# Fitting a nanobody to the antitoxin HigA

A glutamate on one of the target's helices is the landmark of this site: the starting nanobody surrounds it with hydrophobic side chains and hydrogen bonds. The target is a HigA family addiction module antidote protein from Rhodobacterales.

Target sequence: MVLQNPVHPGEILKAEFLAELGLSAGNLAKAARVPLARIEGILRQEMDLTADMAIRLSKYLGTSPEFWLNLQRNYDHGIATS

Starting binder: QVQLVESGGGLVQTGDSLRLSCAASGRTSRILIMGWFRQAPGKERELVAAIFSKTGITYYADFAKGRFTISRDNAKNMLYLRMSSLKPEDTAVYYCAAEAFAIGRVTEEELVYWGQGTQVTVSS

Backbone model:
Amino acid sequence: MVLQNPVHPGEILKAEFLAELGLSAGNLAKAARVPLARIEGILRQEMDLTADMAIRLSKYLGTSPEFWLNLQRNYDHGIATS
Amino acid sequence: QVQLVESGGGLVQTGDSLRLSCAASGRTSRILIMGWFRQAPGKERELVAAIFSKTGITYYADFAKGRFTISRDNAKNMLYLRMSSLKPEDTAVYYCAAEAFAIGRVTEEELVYWGQGTQVTVSS
């Protein structure tokens, strides 16, 4: 049996986007027009990535909203089954 | 601007293993994530596995966990799917796919790329 570690959307936001693009949490919050506290909460993996956040991130980062929602659903499933 | 070509499909027996390959070419530097999807006759296309290009973080569908392994060779621009303990239910056309990103969306860009698919048939 192979155990999977759940991966929070905040880890993806940090490692695949912010680090790769050289963006700070503050830069992202301003560009996506969202409160910094919400970005930081997601990056610290203390908050769920909501549908509203998925829409806002997708517009600036050039993904679909479904990209973020599926990451959150996969995380929720992993937590529920671990 | 990204081309994906799958190979490695075929007819195998229940319990066999098979490795699918996907060659990526073109402007591969913007690829965020690559993955394998499958579509069986009469069913919707479904995710099998995905891998992020920078971190190597992987995701698997429940049916694939423990049986399938996604991997990537960045030097060769290759994506692989090793499938083991194959079942008749795994019979499908398997597609390689890649998603890219574009900051600011100031112009329309093609963000999702698909291969032509490769048939995998698992006989009982």

All structures and outcomes here come from computation, and none has been measured. Numbering is sequential along each chain, with no antibody scheme. Each step changes the running best, initially the starting binder, in its binding loops (CDR1, CDR2 and CDR3).

## 1. Positions 55 and 59

We assess threonine 55 to tyrosine with tyrosine 59 to serine; the binder is predicted to fall far below the running best. In CDR2, Thr55 hydrogen-bonds to the landmark, target Glu16, while Tyr59 rests on target Leu71. The variant cannot be placed reliably. A ring may be too bulky at 55, but either change could be responsible.

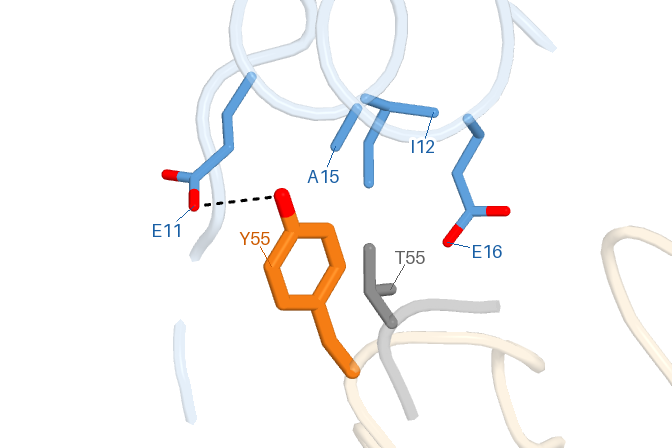
Threonine 55 to tyrosine, with the old side chain gray, the new one orange, and target Glu11, Ile12, Ala15 and Glu16 blue. In every panel, a dashed line is a polar contact in that particular model; the text follows the consensus of the predictions, so the two can differ.

## 2. Positions 52 and 102

With phenylalanine 52 to leucine and alanine 102 to threonine, predicted affinity decreases. Phe52 in CDR2 lies against target Ile12, Glu16, Phe67 and Leu71, whereas Ala102 in CDR3 only grazes the target. The new binding arrangement is uncertain, though leucine plausibly covers this largely hydrophobic patch less well.

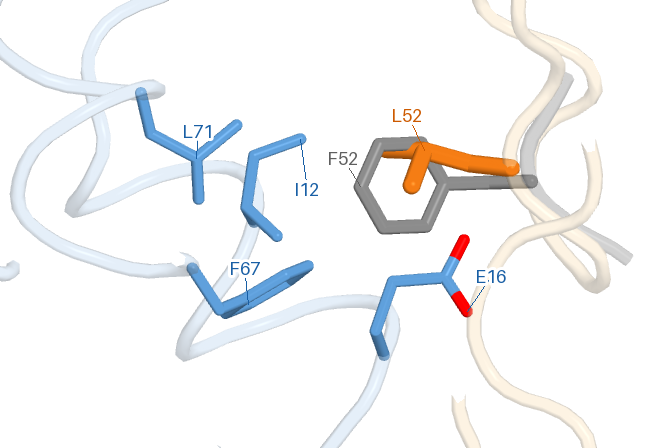
Phenylalanine 52 to leucine, with target Ile12, Glu16, Phe67 and Leu71.

## 3. Positions 59, 101 and 107

The variant with tyrosine 59 to aspartate, phenylalanine 101 to tyrosine and threonine 107 to glutamate is predicted to bind more favorably than the running best. Position 59 leaves target Leu71 for the target's N-terminal stretch, touching Leu3 and Gln4 and hydrogen-bonding to the backbone of Gln4 and Asn5. A carboxylate is well suited to accepting such bonds.

In CDR3, Tyr101 keeps target Leu21 and adds Phe17, while position 107 has no lasting contact before or after. Some contacts go, including those with target Tyr60. No single change can be credited, and all three are carried forward.

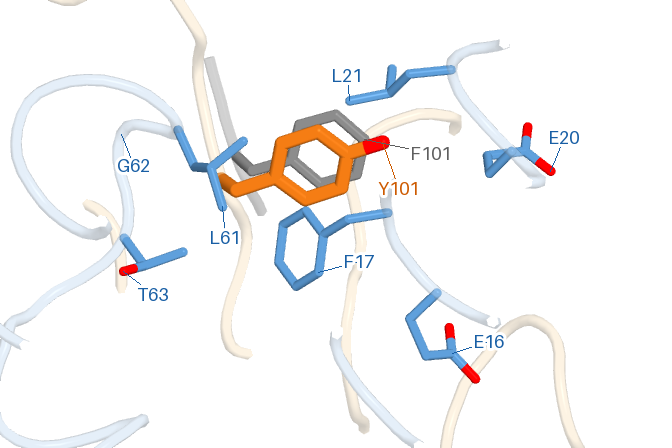
Phenylalanine 101 to tyrosine, near target Phe17, Leu21 and Leu61.

## 4. Position 111

With leucine 111 to threonine included, the binder is expected to track the running best closely. Leu111 in CDR3 leans on target Thr63 and Ser64, which threonine only brushes. Gains elsewhere, including a backbone hydrogen bond between binder Ala102 and target Leu61, may compensate. Leu111 stays.

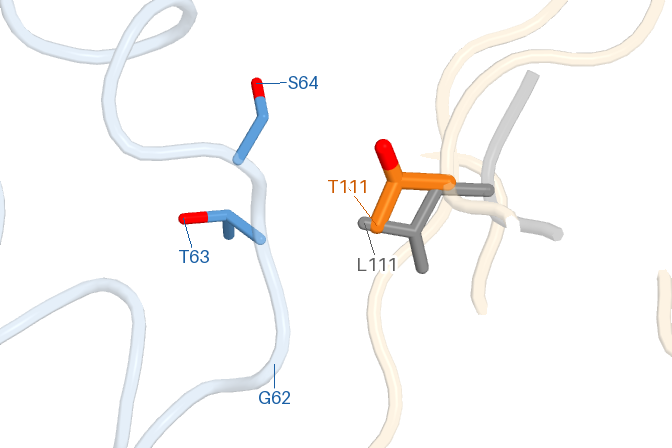
Leucine 111 to threonine, beside target Gly62, Thr63 and Ser64.

## 5. Position 55

Threonine 55 to serine yields a binder predicted to grip more firmly than the running best. Serine keeps the side-chain and backbone hydrogen bonds to target Glu16 but no longer presses against it. This suggests that the hydroxyl does the useful work and threonine's extra methyl crowds the site. Ser55 is carried forward.

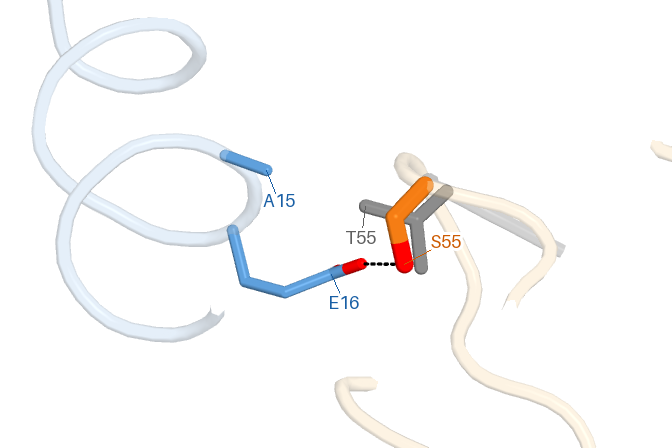
Threonine 55 to serine, beside target Ala15 and Glu16.

## 6. Positions 55, 59 and 101

We assess serine 55 to threonine, aspartate 59 to tyrosine and tyrosine 101 to phenylalanine; the modelled binder greatly underperforms the running best. Phe101 still reaches target Phe17 and Leu21, but Tyr59 loses the hydrogen bonds to target Gln4 and Asn5, and binder Ile33 and Phe37 release target Met1. A looser hold on the N-terminus and the restored methyl at 55 may both contribute.

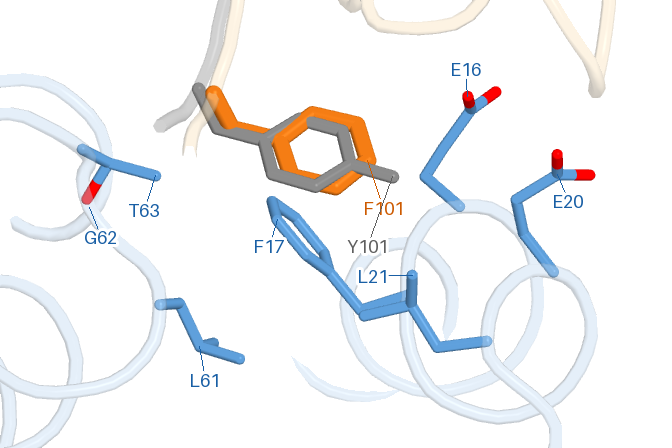
Tyrosine 101 to phenylalanine, near target Phe17 and Leu21.

## 7. Positions 32, 100 and 111

Given leucine 32 to lysine, alanine 100 to aspartate and leucine 111 to tyrosine, predicted affinity drops sharply. The binder shifts, and its Phe52 loses target Phe67. Lys32 in CDR1 brings a charge near target Phe17 and Phe67, Asp100 finds no stable partner, and position 111 moves from target Thr63 to Val2. Disturbed hydrophobic packing is a plausible cause.

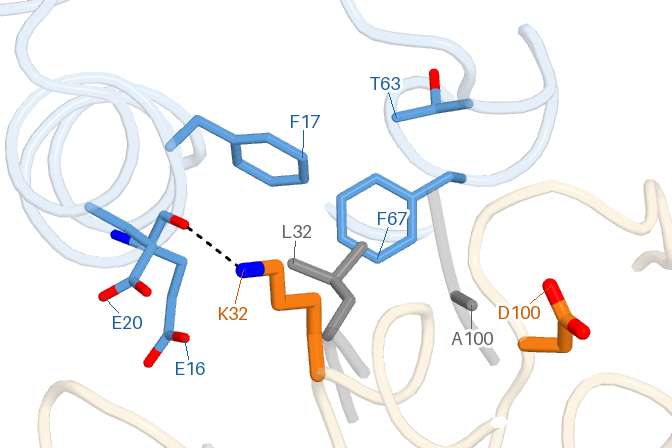
Leucine 32 to lysine and alanine 100 to aspartate, with target Glu16, Phe17 and Phe67.

## 8. Position 30

The arginine 30 to histidine variant is computed to bind about as favorably as the running best. Neither side chain at this CDR1 position engages the target consistently, which probably explains the indifference. Arg30 stays.

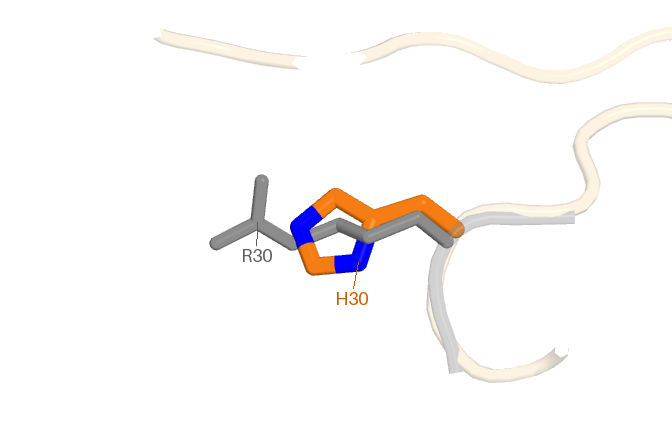
Arginine 30 to histidine, with no target residue close enough to draw.

## 9. Positions 55, 101 and 103

Carrying serine 55 to phenylalanine, tyrosine 101 to phenylalanine and isoleucine 103 to aspartate, the binder is expected to trail the running best by far. No dependable complex emerges, so we reason from the old contacts. Phe55 has no hydroxyl for target Glu16, and Asp103 puts a charge where CDR3 meets the nonpolar target Leu21 and Leu61.

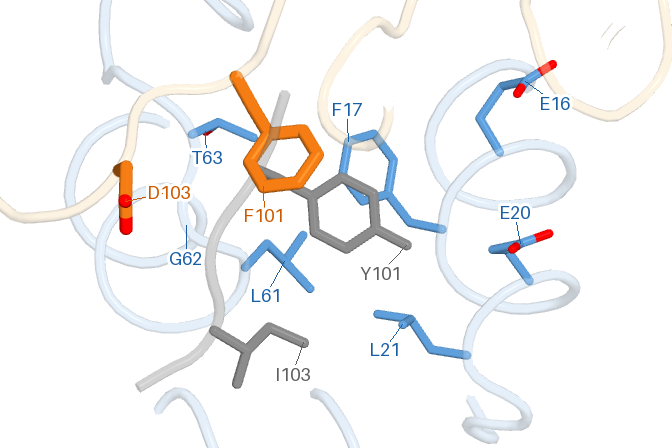
Tyrosine 101 to phenylalanine and isoleucine 103 to aspartate, with target Phe17, Leu21 and Leu61.

## 10. Positions 55 and 101

Serine 55 to aspartate with tyrosine 101 to glutamate yields a much weaker predicted grip. The variant's placement is unresolved. Asp55 could repel target Glu16, and Glu101 seems a poor substitute for a ring against target Phe17 and Leu21.

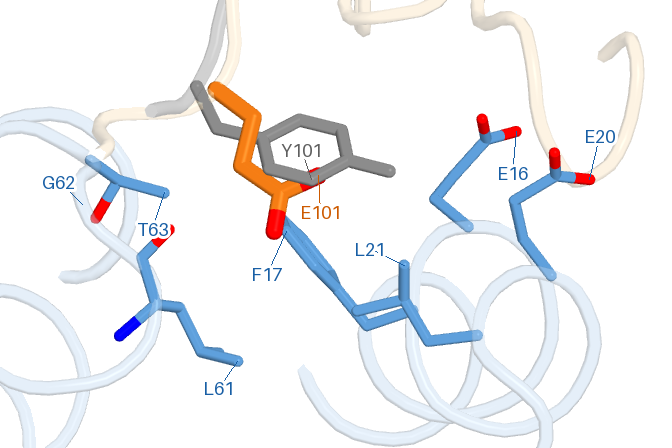
Tyrosine 101 to glutamate, laid onto the earlier design's pose near target Phe17, Glu20 and Leu21.

## 11. Positions 32, 59 and 99

We assess leucine 32 to phenylalanine, aspartate 59 to leucine and glutamate 99 to valine; the prediction falls far short of the running best. Beforehand, Leu32 sits against target Glu16, Phe17 and Phe67, and Glu99 skims target Ser64 and Phe67. The new contacts are uncertain, but a leucine side chain at 59 cannot hydrogen-bond to the target backbone, which may be part of the cost.

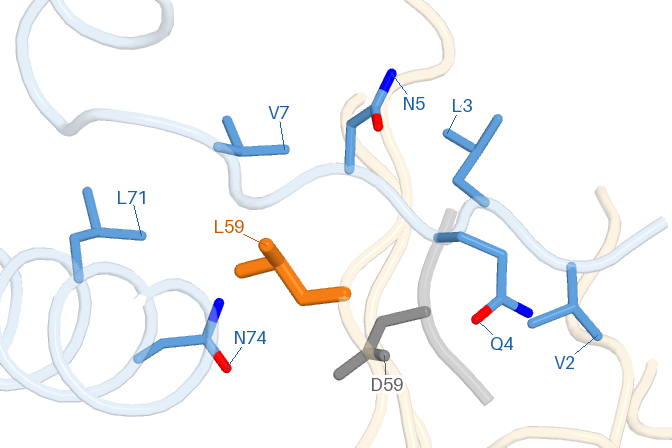
Aspartate 59 to leucine, near target Leu3, Gln4 and Asn5.

## 12. Position 102

With alanine 102 to glycine, affinity is predicted to stay about level. The binder backbone keeps its hydrogen bond to target Gly62 and adds bonding to Leu61, while binder Ile103 trades target Leu21 for Tyr60. Gains and losses appear to balance, and Ala102 stays.

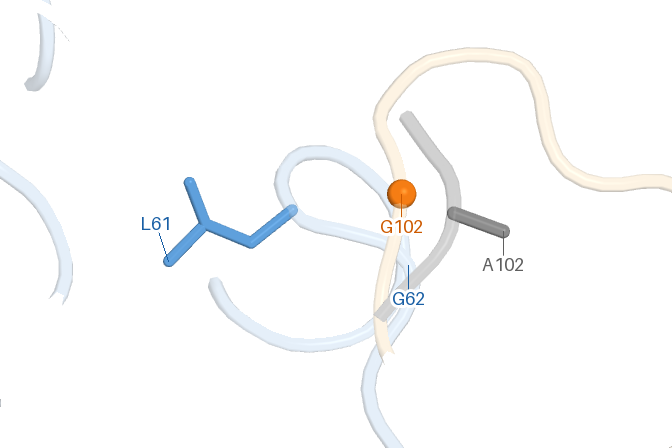
Alanine 102 to glycine, beside target Leu61 and Gly62.

## 13. Positions 53, 55 and 59

The variant with serine 53 to aspartate, serine 55 to threonine and aspartate 59 to valine is predicted to bind far less favorably than the running best. Its geometry is in doubt, but each CDR2 change is suspect. Asp53 adds negative charge near target Glu16, Thr55 reverses step 5, and Val59 lacks the carboxylate that holds target Gln4 and Asn5.

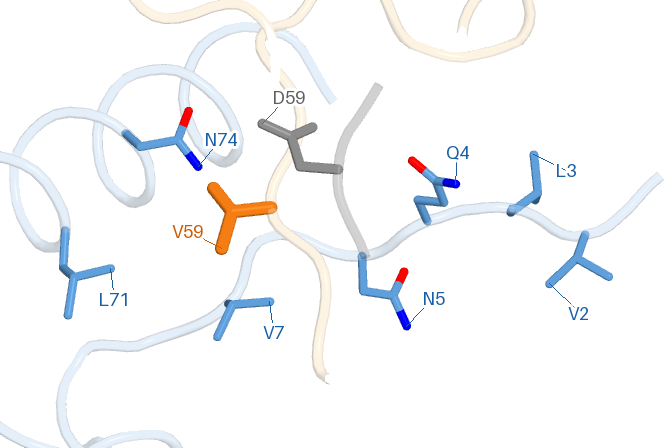
Aspartate 59 to valine, near target Leu3, Gln4 and Asn5.

## 14. Position 101

With tyrosine 101 to threonine included, the binder is expected to underperform the running best severely. Threonine loses target Phe17 and Leu21 and only skirts Leu61, Gly62 and Thr63. This isolated change shows that the position matters, probably because a short side chain cannot reach the hydrophobic patch.

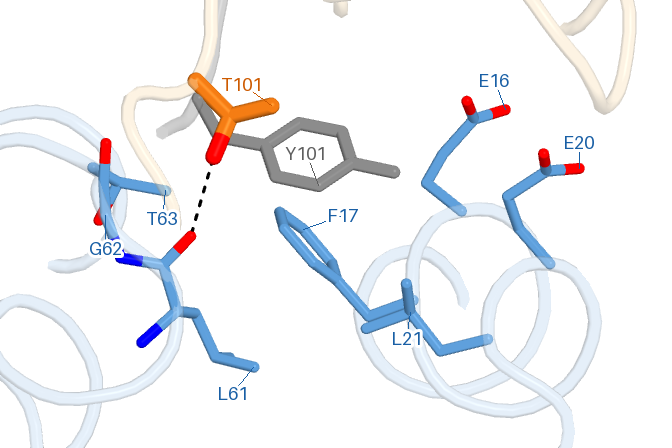
Tyrosine 101 to threonine, with target Phe17, Leu21 and Gly62.

## 15. Positions 52, 55 and 99

Phenylalanine 52 to leucine, serine 55 to threonine and glutamate 99 to leucine yield a binder predicted to hold far less firmly. No trustworthy arrangement is found. Glu99 makes only glancing contact beforehand, so the likelier causes are the methyl at 55 and removal of the ring that meets target Leu3, Ile12, Glu16 and Phe67.

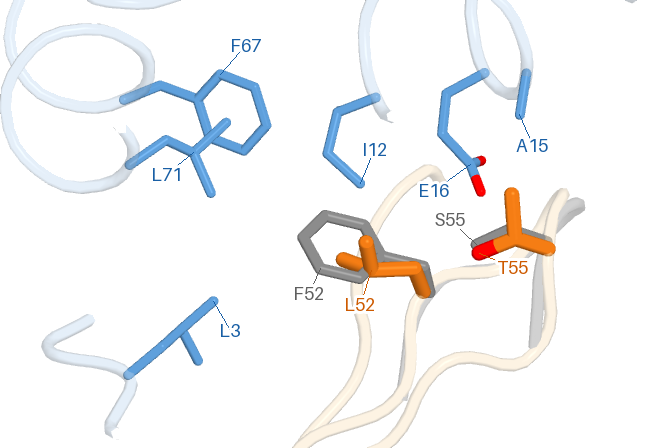
Phenylalanine 52 to leucine and serine 55 to threonine, laid onto the earlier design's pose with target Ile12, Glu16 and Phe67.

## 16. Position 101

We assess tyrosine 101 to arginine; the modelled binder underperforms the running best. Arginine loses target Phe17 and scarcely reaches Leu21, and binder Ile103 lets go of target Leu21 and Leu61. Despite new contacts at target Gly62, a long charged chain apparently cannot replace the ring.

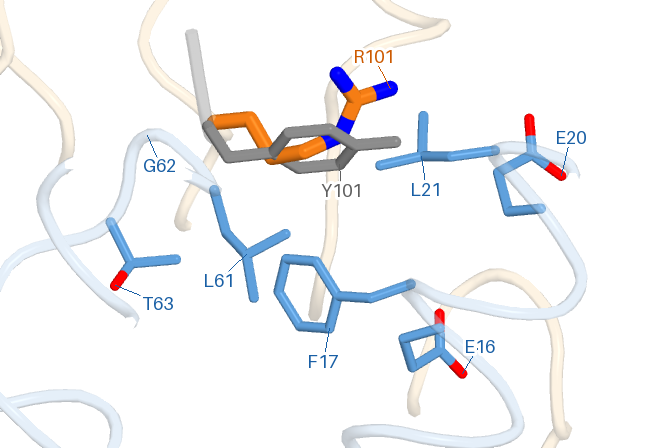
Tyrosine 101 to arginine, with target Phe17, Leu21 and Leu61.

## 17. Positions 54 and 58

Given lysine 54 to arginine and threonine 58 to glutamine, predicted affinity hardly moves. Arg54 preserves lysine's contacts with target Glu16 and its salt bridge to Glu20. Position 58 loses its backbone hydrogen bond to target Asn5 without evident net cost. Neither change is kept.

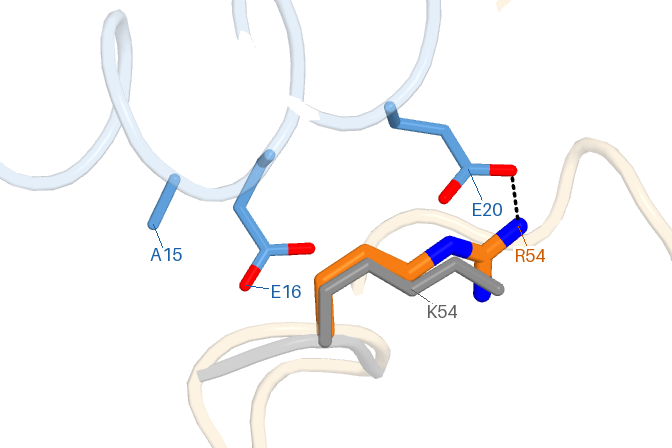
Lysine 54 to arginine, beside target Ala15, Glu16 and Glu20.

## 18. Positions 32, 57 and 59

The variant with leucine 32 to phenylalanine, isoleucine 57 to tryptophan and aspartate 59 to glycine is computed to bind about as well as the running best. Phe32 keeps target Phe17 and Phe67, Trp57 exchanges target Glu11 for Asn5, and Gly59 gives up the N-terminal hydrogen bonds. New backbone bonds between CDR3 and target Leu61 may offset that loss. The running best stands.

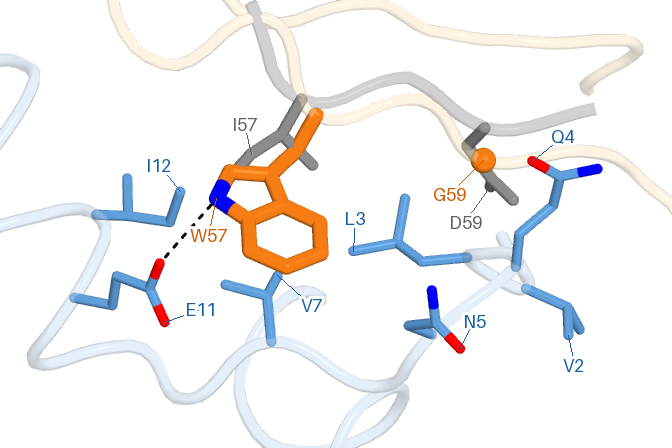
Isoleucine 57 to tryptophan and aspartate 59 to glycine, with target Gln4, Asn5, Val7 and Glu11.

## 19. Positions 33 and 54

With isoleucine 33 to leucine and lysine 54 to asparagine included, the binder is expected to outbind the running best. Leu33 in CDR1 keeps target Met1 and adds Leu3. Asn54 gives up the salt bridge to target Glu20, retains Glu16 and hydrogen-bonds to the backbone of Ala15. Binder Leu47 and Glu99 gain target Gln4 and Met1 respectively, while binder Ile57 loses target Val7. A closer fit around the N-terminus may explain the gain, though the changes are not tested separately. Both are kept.

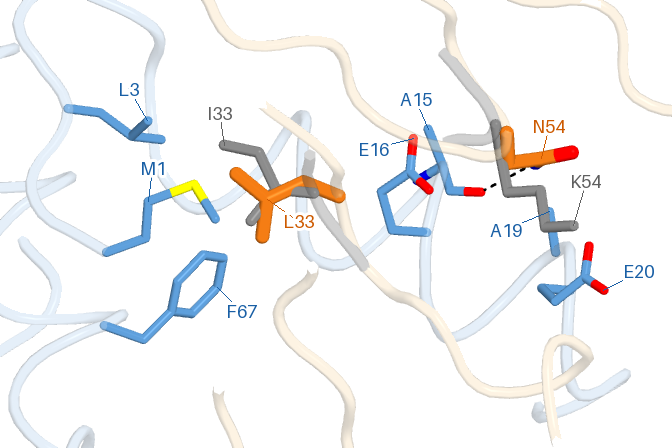
Isoleucine 33 to leucine and lysine 54 to asparagine, with target Met1, Leu3, Ala15, Glu16 and Glu20.

## What this target asks of a binder

Step 19 gives the best design overall: QVQLVESGGGLVQTGDSLRLSCAASGRTSRILLMGWFRQAPGKERELVAAIFSNSGITDYADFAKGRFTISRDNAKNMLYLRMSSLKPEDTAVYYCAAEAYAIGRVEEEELVYWGQGTQVTVSS

It differs from the start by Leu33, Asn54, Ser55, Asp59, Tyr101 and Glu107. It is predicted to bind far better, with moderate confidence in the modelled interface.

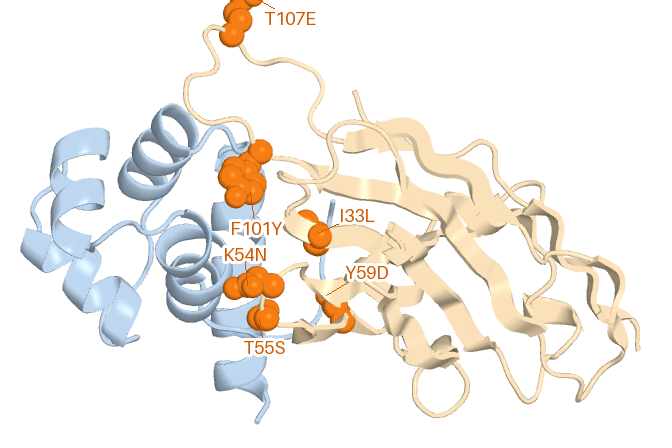
The final complex, with the target pale blue, the binder pale orange and side chains that differ from the start as orange spheres.

Around target Glu16, the predictions favor compact, neutral hydrogen-bonding residues. Serine beats threonine at binder position 55, and Asn54, alongside Leu33, does without the salt bridge to target Glu20.

On the hydrophobic surface, they favor an aromatic ring at binder position 101, tyrosine in the best design, against target Phe17 and Leu21. They also favor keeping binder Phe52 on target Ile12 and Phe67, with nonpolar residues at binder positions 32 and 103, although that evidence comes from combined changes.

At the target's N-terminus, they favor binder Leu33 against Met1 and Leu3, and binder Asp59 bonding to the exposed backbone, though glycine at 59 is tolerated in one combination. Histidine at binder position 30, glycine at 102 and threonine at 111 make little predicted difference.

The clearest things to avoid in the binder are short or charged side chains at 101. Combined changes also argue against bulk at 55, acids at 53 or 55, charges at 32 or 103, and hydrophobic replacements for Asp59.